# Mutating a nanobody against an HdeA/HdeB family protein

The starting design is a nanobody directed at a helical surface of an HdeA/HdeB family protein from Roseicyclus mahoneyensis. Every structure and effect described here is computed, not measured.

Target sequence: MTRRMLLPCAAAALLPVQGLAQGADLEGMTWTEQKCAFYDRAFDDAVGKVDAKGLSAAFLAQNEAFVAGGCTEYLRICPTSAQEYRLVDILTLMTMNEGMASTFVPFGCPQ

Starting nanobody: QVQLVESGGGLVQSGDSLRLSCTASGRFSGYPPAGWYRQAPGKRRELVADIHLSGIIIYADSVKGRFTISRDNTKDTVYLQMNSLKPEDTAVYYCNALAAPDFDDYWGKGTQVTVSS

Computed backbone of the complex, before any changes:
Amino acid sequence: MTRRMLLPCAAAALLPVQGLAQGADLEGMTWTEQKCAFYDRAFDDAVGKVDAKGLSAAFLAQNEAFVAGGCTEYLRICPTSAQEYRLVDILTLMTMNEGMASTFVPFGCPQ
Amino acid sequence: QVQLVESGGGLVQSGDSLRLSCTASGRFSGYPPAGWYRQAPGKRRELVADIHLSGIIIYADSVKGRFTISRDNTKDTVYLQMNSLKPEDTAVYYCNALAAPDFDDYWGKGTQVTVSS
């Protein structure tokens, strides 16, 4: 059973209207949720800056799982190609430029 | 804007060593990922060595054990120590860095390394 976030928050559904929030906004989000929303967008932007053919399906799926879990679980996503390492660098710079810790991103390789 | 200036290239004999330097100028924030690429005549530009933000260093297989990349953040300089040079190392060597705020590659003008047999 898939649970979807009700982003549109429109009153068009037969169900009761969602609360006063008009979808996810900063006033209704914790700092962690705000960082996760930024990470999700930054990831898409970073993919546009590399050769997507160099990104494995496994790498992409692990990033989707990180975001879907709320960016709170350290999954130790290990890059395995030059383009994946480049994306990791870009994404880490993007998040640090927004004031996030360098350890927020879920990247790391097992020994 | 960021400018990268390579130095240290030249003509050497097989078995010699060279040390390339790449100094960055302009706006630079943090310790950006940086590396060295090379292009021999008629070939595509290829990775030689990268330093990533994590501190992980990646070398091309053809240079492992002979080349060492390092950086001095107090001078905004990245080095490539090239030992046991071979004629097949002959190329123009380019410094590369990835920098904010546009998150684009920046390239130096290149420095020629020629290794005679």
């Amino acid at each position: 059973m898939t649970r979807r976030m009700l982003l549109p928050c429109a009153a068009a559904a037969l169900l009761p209207v969602q609360g006063l929030a008009q979808g996810a906004d900063l006033e209704g989000m914790t700092w962690t949720e705000q960082k996760c929303a930024f990470y999700d967008r930054a990831f898409d932007d970073a993919v546009g800056k590399v050769d997507a053919k160099g990104l494995s399906a496994a790498f992409l799926a692990q990033n989707e799982a990180f975001v879907a879990g709320g960016c709170t679980e350290y999954l130790r996503i290990c890059p395995t190609s030059a383009q994946e390492y480049r994306l990791v660098d870009i994404l880490t710079l993007m998040t640090m430029n927004e004031g996030m810790a360098s350890t927020f991103v879920p990247f790391g390789c097992p020994q | 804007q960021v400018q990268l200036v390579e130095s240290g290239g030249g003509l050497v004999q097989s078995g010699d060593s060279l040390r390339l330097s790449c100094t960055a100028s302009g706006r630079f924030s943090g310790y950006p990922p940086a590396g060295w690429y090379r292009q021999a005549p008629g070939k595509r530009r290829e990775l030689v060595a990268d330093i990533h933000l994590s501190g992980i260093i990646i070398y091309a297989d053809s240079v492992k054990g002979r080349f060492t990349i390092s950086r001095d953040n107090t001078k905004d300089t990245v080095y490539l120590q090239m030992n046991s040079l071979k004629p097949e190392d002959t190329a123009v060597y380019y410094c590369n860095a990835l920098a904010a705020p546009d998150f684009d590659d920046y390239w130096g003008k290149g420095t020629q390394v020629t290794v005679s047999s």

Numbering is sequential along each chain, not by an antibody scheme. The binder's CDR1 and CDR2 loops meet target Tyr85, Asp89, Thr92 and Leu93. Its CDR3 covers the target's nonpolar Ile90, Leu93 and Met94 and forms two salt bridges, from Asp104 to target Lys49 and from Asp105 to target Arg86. Each design mutates the best so far, called the reference.

## L98K/F103L

In CDR3, Leu98 touches target Asp89, Ile90 and Leu93, and Phe103 touches target Leu93, Met94 and Asn97. The pair pushes predicted binding downward, and no reliable pose emerges. A charge beside the nonpolar patch, a smaller side chain covering it, or both may be responsible.

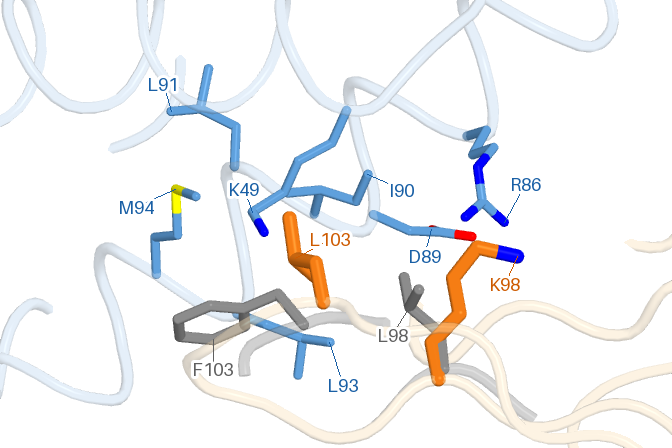
L98K/F103L laid onto the earlier pose near target Ile90, Leu93 and Met94, with old side chains gray, new ones orange and target residues blue. Dashes in these pictures mark polar contacts in a single prediction; some don't hold up in repeat predictions, and the text doesn't count them.

## H52F

His52 in CDR2 lies against target Tyr85 and hydrogen-bonds to target Asp89. With phenylalanine here, predicted binding gets better, and H52F becomes the reference. Phe52 gives up the hydrogen bond but contacts target Tyr85, Arg86 and Asp89, suggesting that broad packing is worth more here than the polar link.

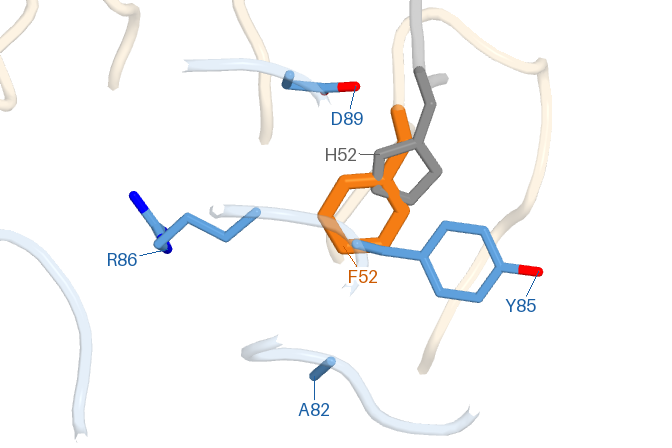
H52F beside target Tyr85, Arg86 and Asp89.

## P32G

Pro32 in CDR1 makes no lasting target contact. Per the model, binding after P32G moves sharply upward, and the mutation is kept. Gly32 only grazes the target, but binder Ser29 gains a hydrogen bond to target Asn97, and binder Pro33 settles against target Arg86 and Asp89. Although some other contacts lapse, a more flexible backbone probably lets the loop fit better.

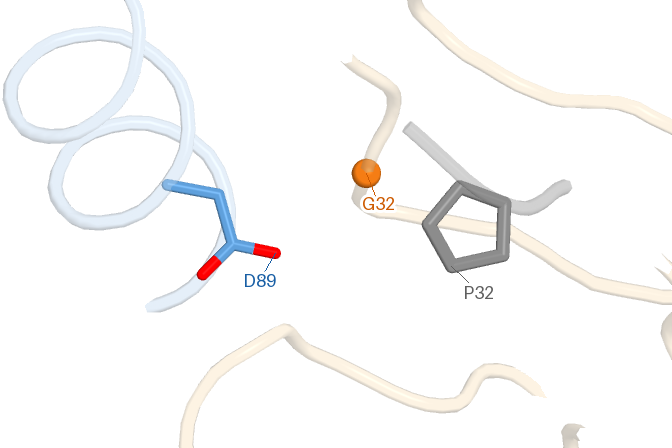
P32G near target Asp89, with the old binder laid onto the new pose.

## S54W/I56M/L98E

Ser54 brushes target Tyr85 and Asp89, Ile56 rests on target Tyr85, and Leu98 rests on target Ile90. These mutations drive predicted binding steeply downward, leaving no dependable pose. Both designs with a charge at position 98 fare poorly, though neither separates it from its companions.

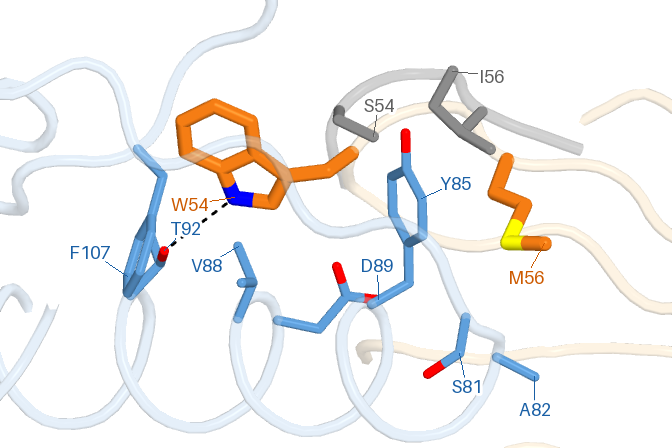
S54W and I56M near target Tyr85 and Asp89.

## S29G/P33M

Ser29 hydrogen-bonds to target Asn97, while Pro33 sits against target Arg86 and Asp89. Predicted binding gets much worse with this pair. Gly29 has no steady contact, and Met33 trades the proline's packing for a backbone hydrogen bond to target Asp89. Losing the rigid ring may unsettle CDR1.

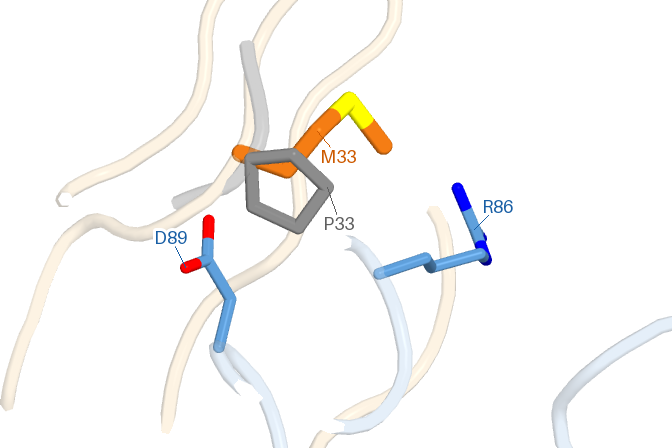
P33M beside target Arg86 and Asp89.

## S54D/D104E

Ser54 lies at the edge of target Tyr85 and Asp89, and Asp104 pairs with target Lys49. Relative to the reference, modelled binding falls a long way, and the pose becomes uncertain. Asp54 could repel target Asp89, or the longer Glu104 could fit the salt bridge poorly.

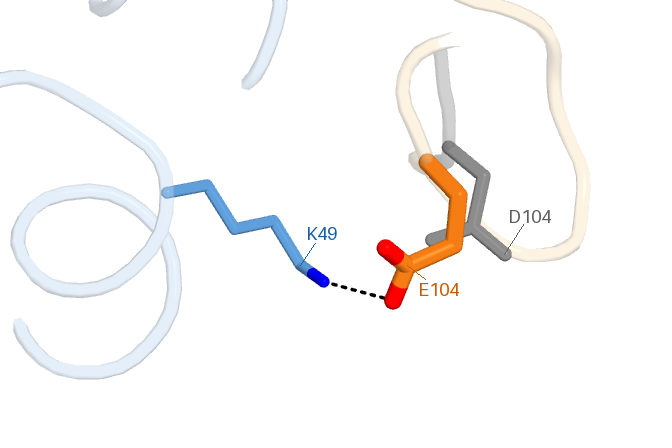
D104E near target Lys49.

## F52M

Phe52 spans target Tyr85, Arg86 and Asp89. Methionine pushes predicted binding strongly downward. It reaches the same residues, but neighboring Leu53 loses its packing against target Asp89 and Leu93. Despite new contacts elsewhere, the flexible chain seems to support CDR2 less well than a flat ring.

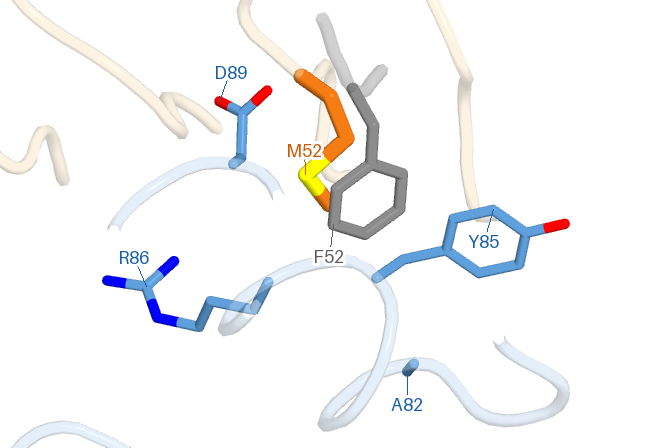
F52M against target Tyr85, Arg86 and Asp89.

## Y31I/F103W

Tyr31 skims target Leu93. Phe103 contacts target Lys49, Leu93 and Met94, with a backbone hydrogen bond to that lysine. For this design, predicted binding gets worse. Ile31 remains peripheral, and Trp103 adds target Ile90, but both the backbone bond and the Asp104 salt bridge to target Lys49 disappear. The larger ring may displace its neighbor.

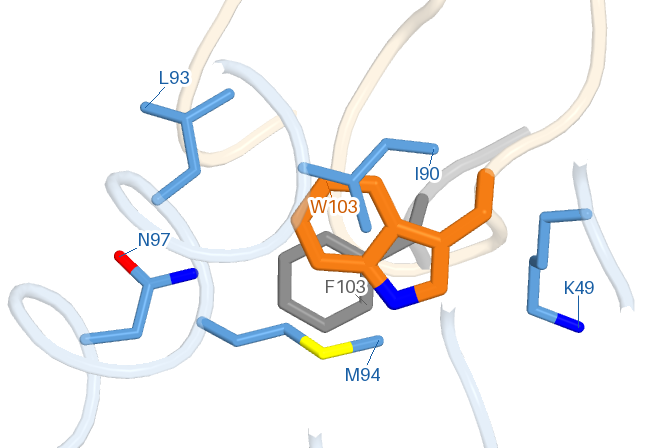
F103W among target Lys49, Ile90, Leu93 and Met94.

## D102K

Asp102 makes only glancing contact with target Lys49. Per the model, binding after D102K drops markedly. Lys102 forms a backbone hydrogen bond to that lysine, while binder Ser29 loses its bond to target Asn97. Bringing two positive charges near each other is a plausible cost.

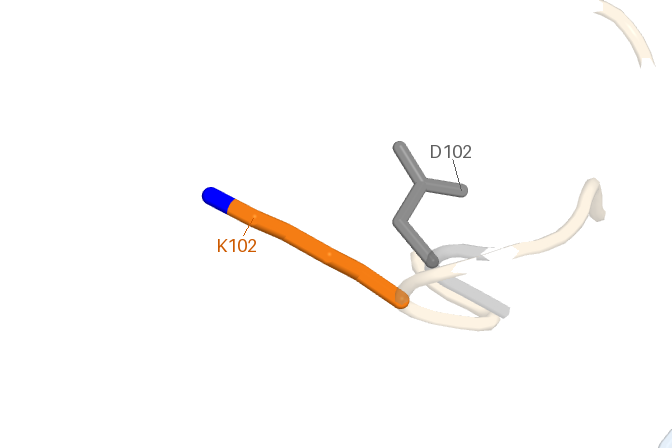
D102K, with no target residue close enough to be drawn.

## I56K/F103Y

Ile56 leans on target Tyr85, and Phe103 on target Lys49, Leu93 and Met94. The pair pushes predicted binding upward, making this the reference. Lys56 retains the tyrosine contact. Tyr103 covers target Ile90, Leu93 and Met94 and hydrogen-bonds to target Asn97, while binder Asp102 takes over the backbone bond to target Lys49. A hydroxyl suits the polar rim of this patch, although either mutation could account for the gain.

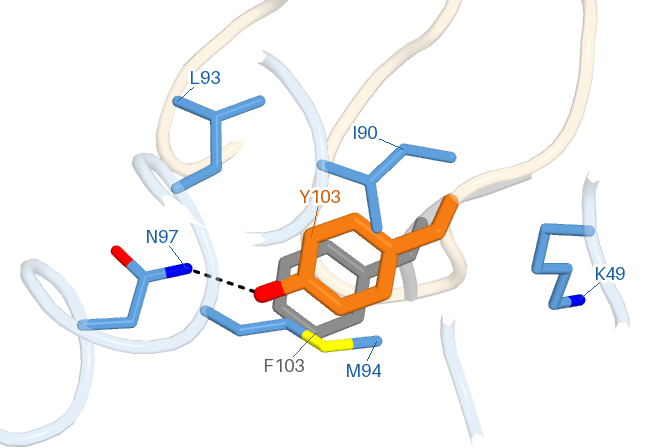
F103Y beside target Ile90, Leu93, Met94 and Asn97.

## S29Y/L53F/D105G

Ser29 bonds to target Asn97, Leu53 contacts target Asp89 and Leu93, and Asp105 pairs with target Arg86. Here predicted binding gets far worse. Tyr29 keeps its hydrogen bond and reaches target Leu93, but Phe53 loses that leucine and Gly105 cannot form the salt bridge. These losses may outweigh the added packing.

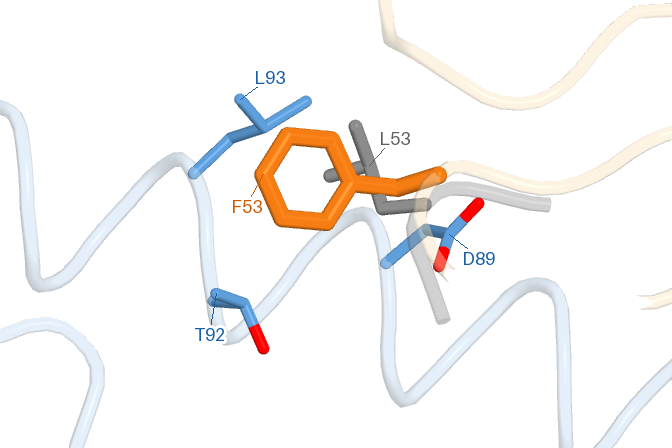
L53F near target Asp89, Thr92 and Leu93.

## S29W

Ser29 links CDR1 to target Asn97 through a hydrogen bond. With tryptophan, modelled binding moves below that of the reference. Trp29 scarcely reaches the asparagine, and binder Tyr103 loses target Ile90. The bulky ring apparently sacrifices the bond without useful packing in return.

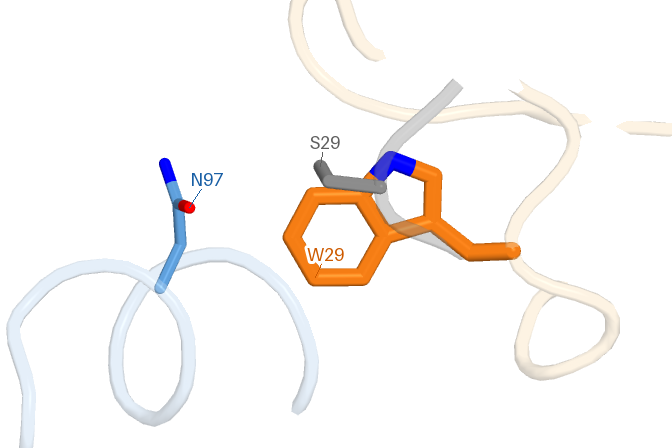
S29W near target Asn97, with the old binder laid onto the new pose.

## G32L

Gly32 lightly touches target Asp89 and Leu93. Leucine sends predicted binding sharply downward. It finds no stable contact, and two interactions gained with P32G vanish: Ser29 with target Asn97, and Pro33 with target Arg86. As proline is also poorer here, the loop probably needs glycine's small size or backbone freedom.

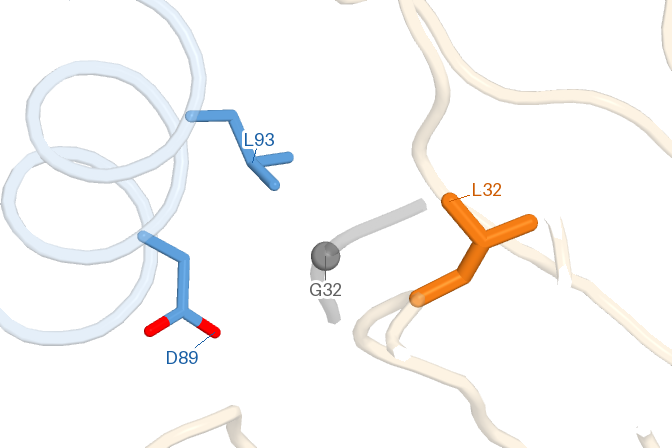
G32L near target Asp89 and Leu93.

## D105I

Asp105 forms the salt bridge to target Arg86. When isoleucine replaces it, predicted binding gets worse. Ile105 hardly meets the arginine, and because this mutation stands alone, it supports a real contribution from the charge pair in the model.

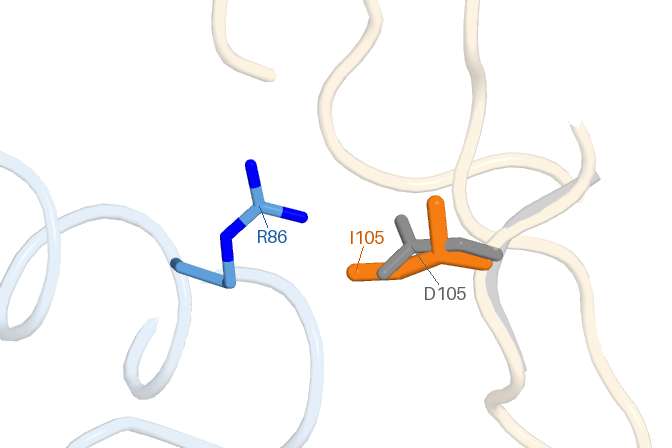
D105I beside target Arg86.

## S29G/Y31V/D102Q

Ser29 bonds to target Asn97, Tyr31 grazes target Leu93, and the Asp102 backbone bonds to target Lys49. Per the model, binding moves upward, and this design becomes the reference. All three contacts persist, with Gly29 using its backbone, so they do not explain the gain. S29G is evidently tolerated in this setting, which hints that P33M was the trouble in their earlier pairing.

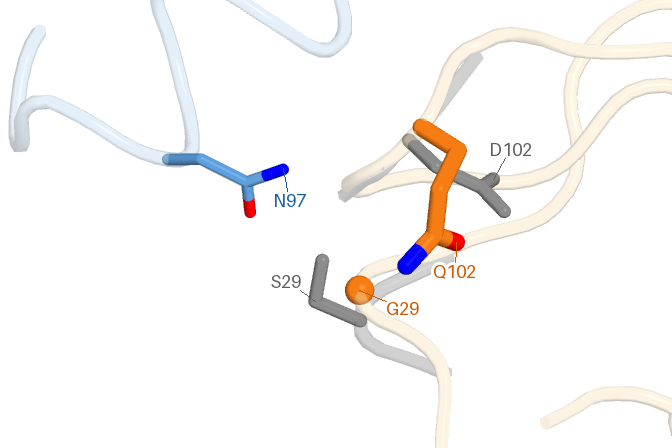
S29G and D102Q, with target Asn97.

## G29L/F52V

Gly29 holds target Asn97 through its backbone, and Phe52 covers target Tyr85, Arg86 and Asp89. The pair pushes predicted binding far downward, and no trustworthy pose remains. Added bulk at 29 and loss of the ring at 52 both echo earlier setbacks, but their effects cannot be separated.

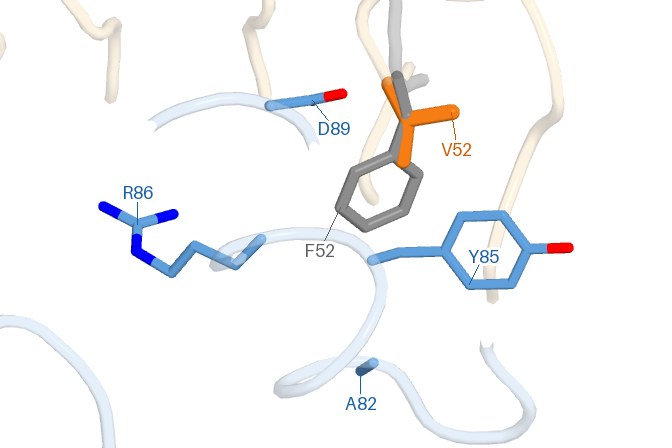
F52V near target Tyr85, Arg86 and Asp89.

## What the target wants from a binder

The best design carries S29G/Y31V/P32G/H52F/I56K/D102Q/F103Y. Its predicted binding is far better than that of the start, and its interface is modelled with confidence.

Final nanobody: QVQLVESGGGLVQSGDSLRLSCTASGRFGGVGPAGWYRQAPGKRRELVADIFLSGKIIYADSVKGRFTISRDNTKDTVYLQMNSLKPEDTAVYYCNALAAPQYDDYWGKGTQVTVSS

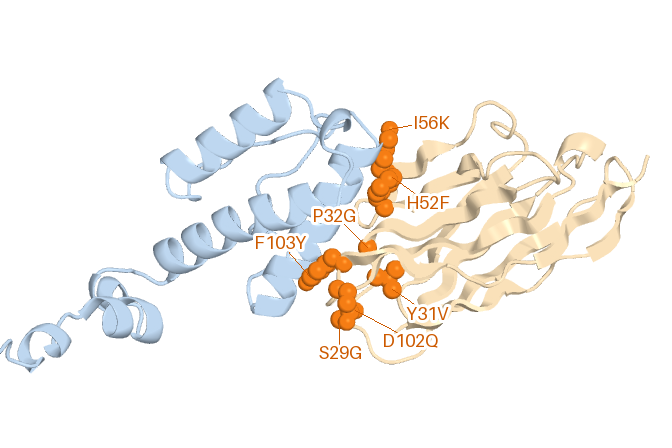
The final complex, with the target pale blue, the binder pale orange and side chains that differ from the start as orange spheres.

The predictions favor two aromatic anchors on the binder: phenylalanine at 52 against target Tyr85, Arg86 and Asp89, and tyrosine at 103 over target Ile90, Leu93 and Met94, within bonding distance of target Asn97. Leucines at binder positions 53 and 98 complete the packing, while aspartates at 104 and 105 answer target Lys49 and Arg86. In CDR1, the model prefers glycine at 32, with Pro33 retained and a small residue at 29 that reaches target Asn97.

The single mutations argue against tryptophan at 29, leucine or proline at 32, methionine at 52, lysine at 102 and loss of the acid at 105. Charge at 98 and substitutions at 33, 53 and 54 also look unfavorable, though they appear only in combinations.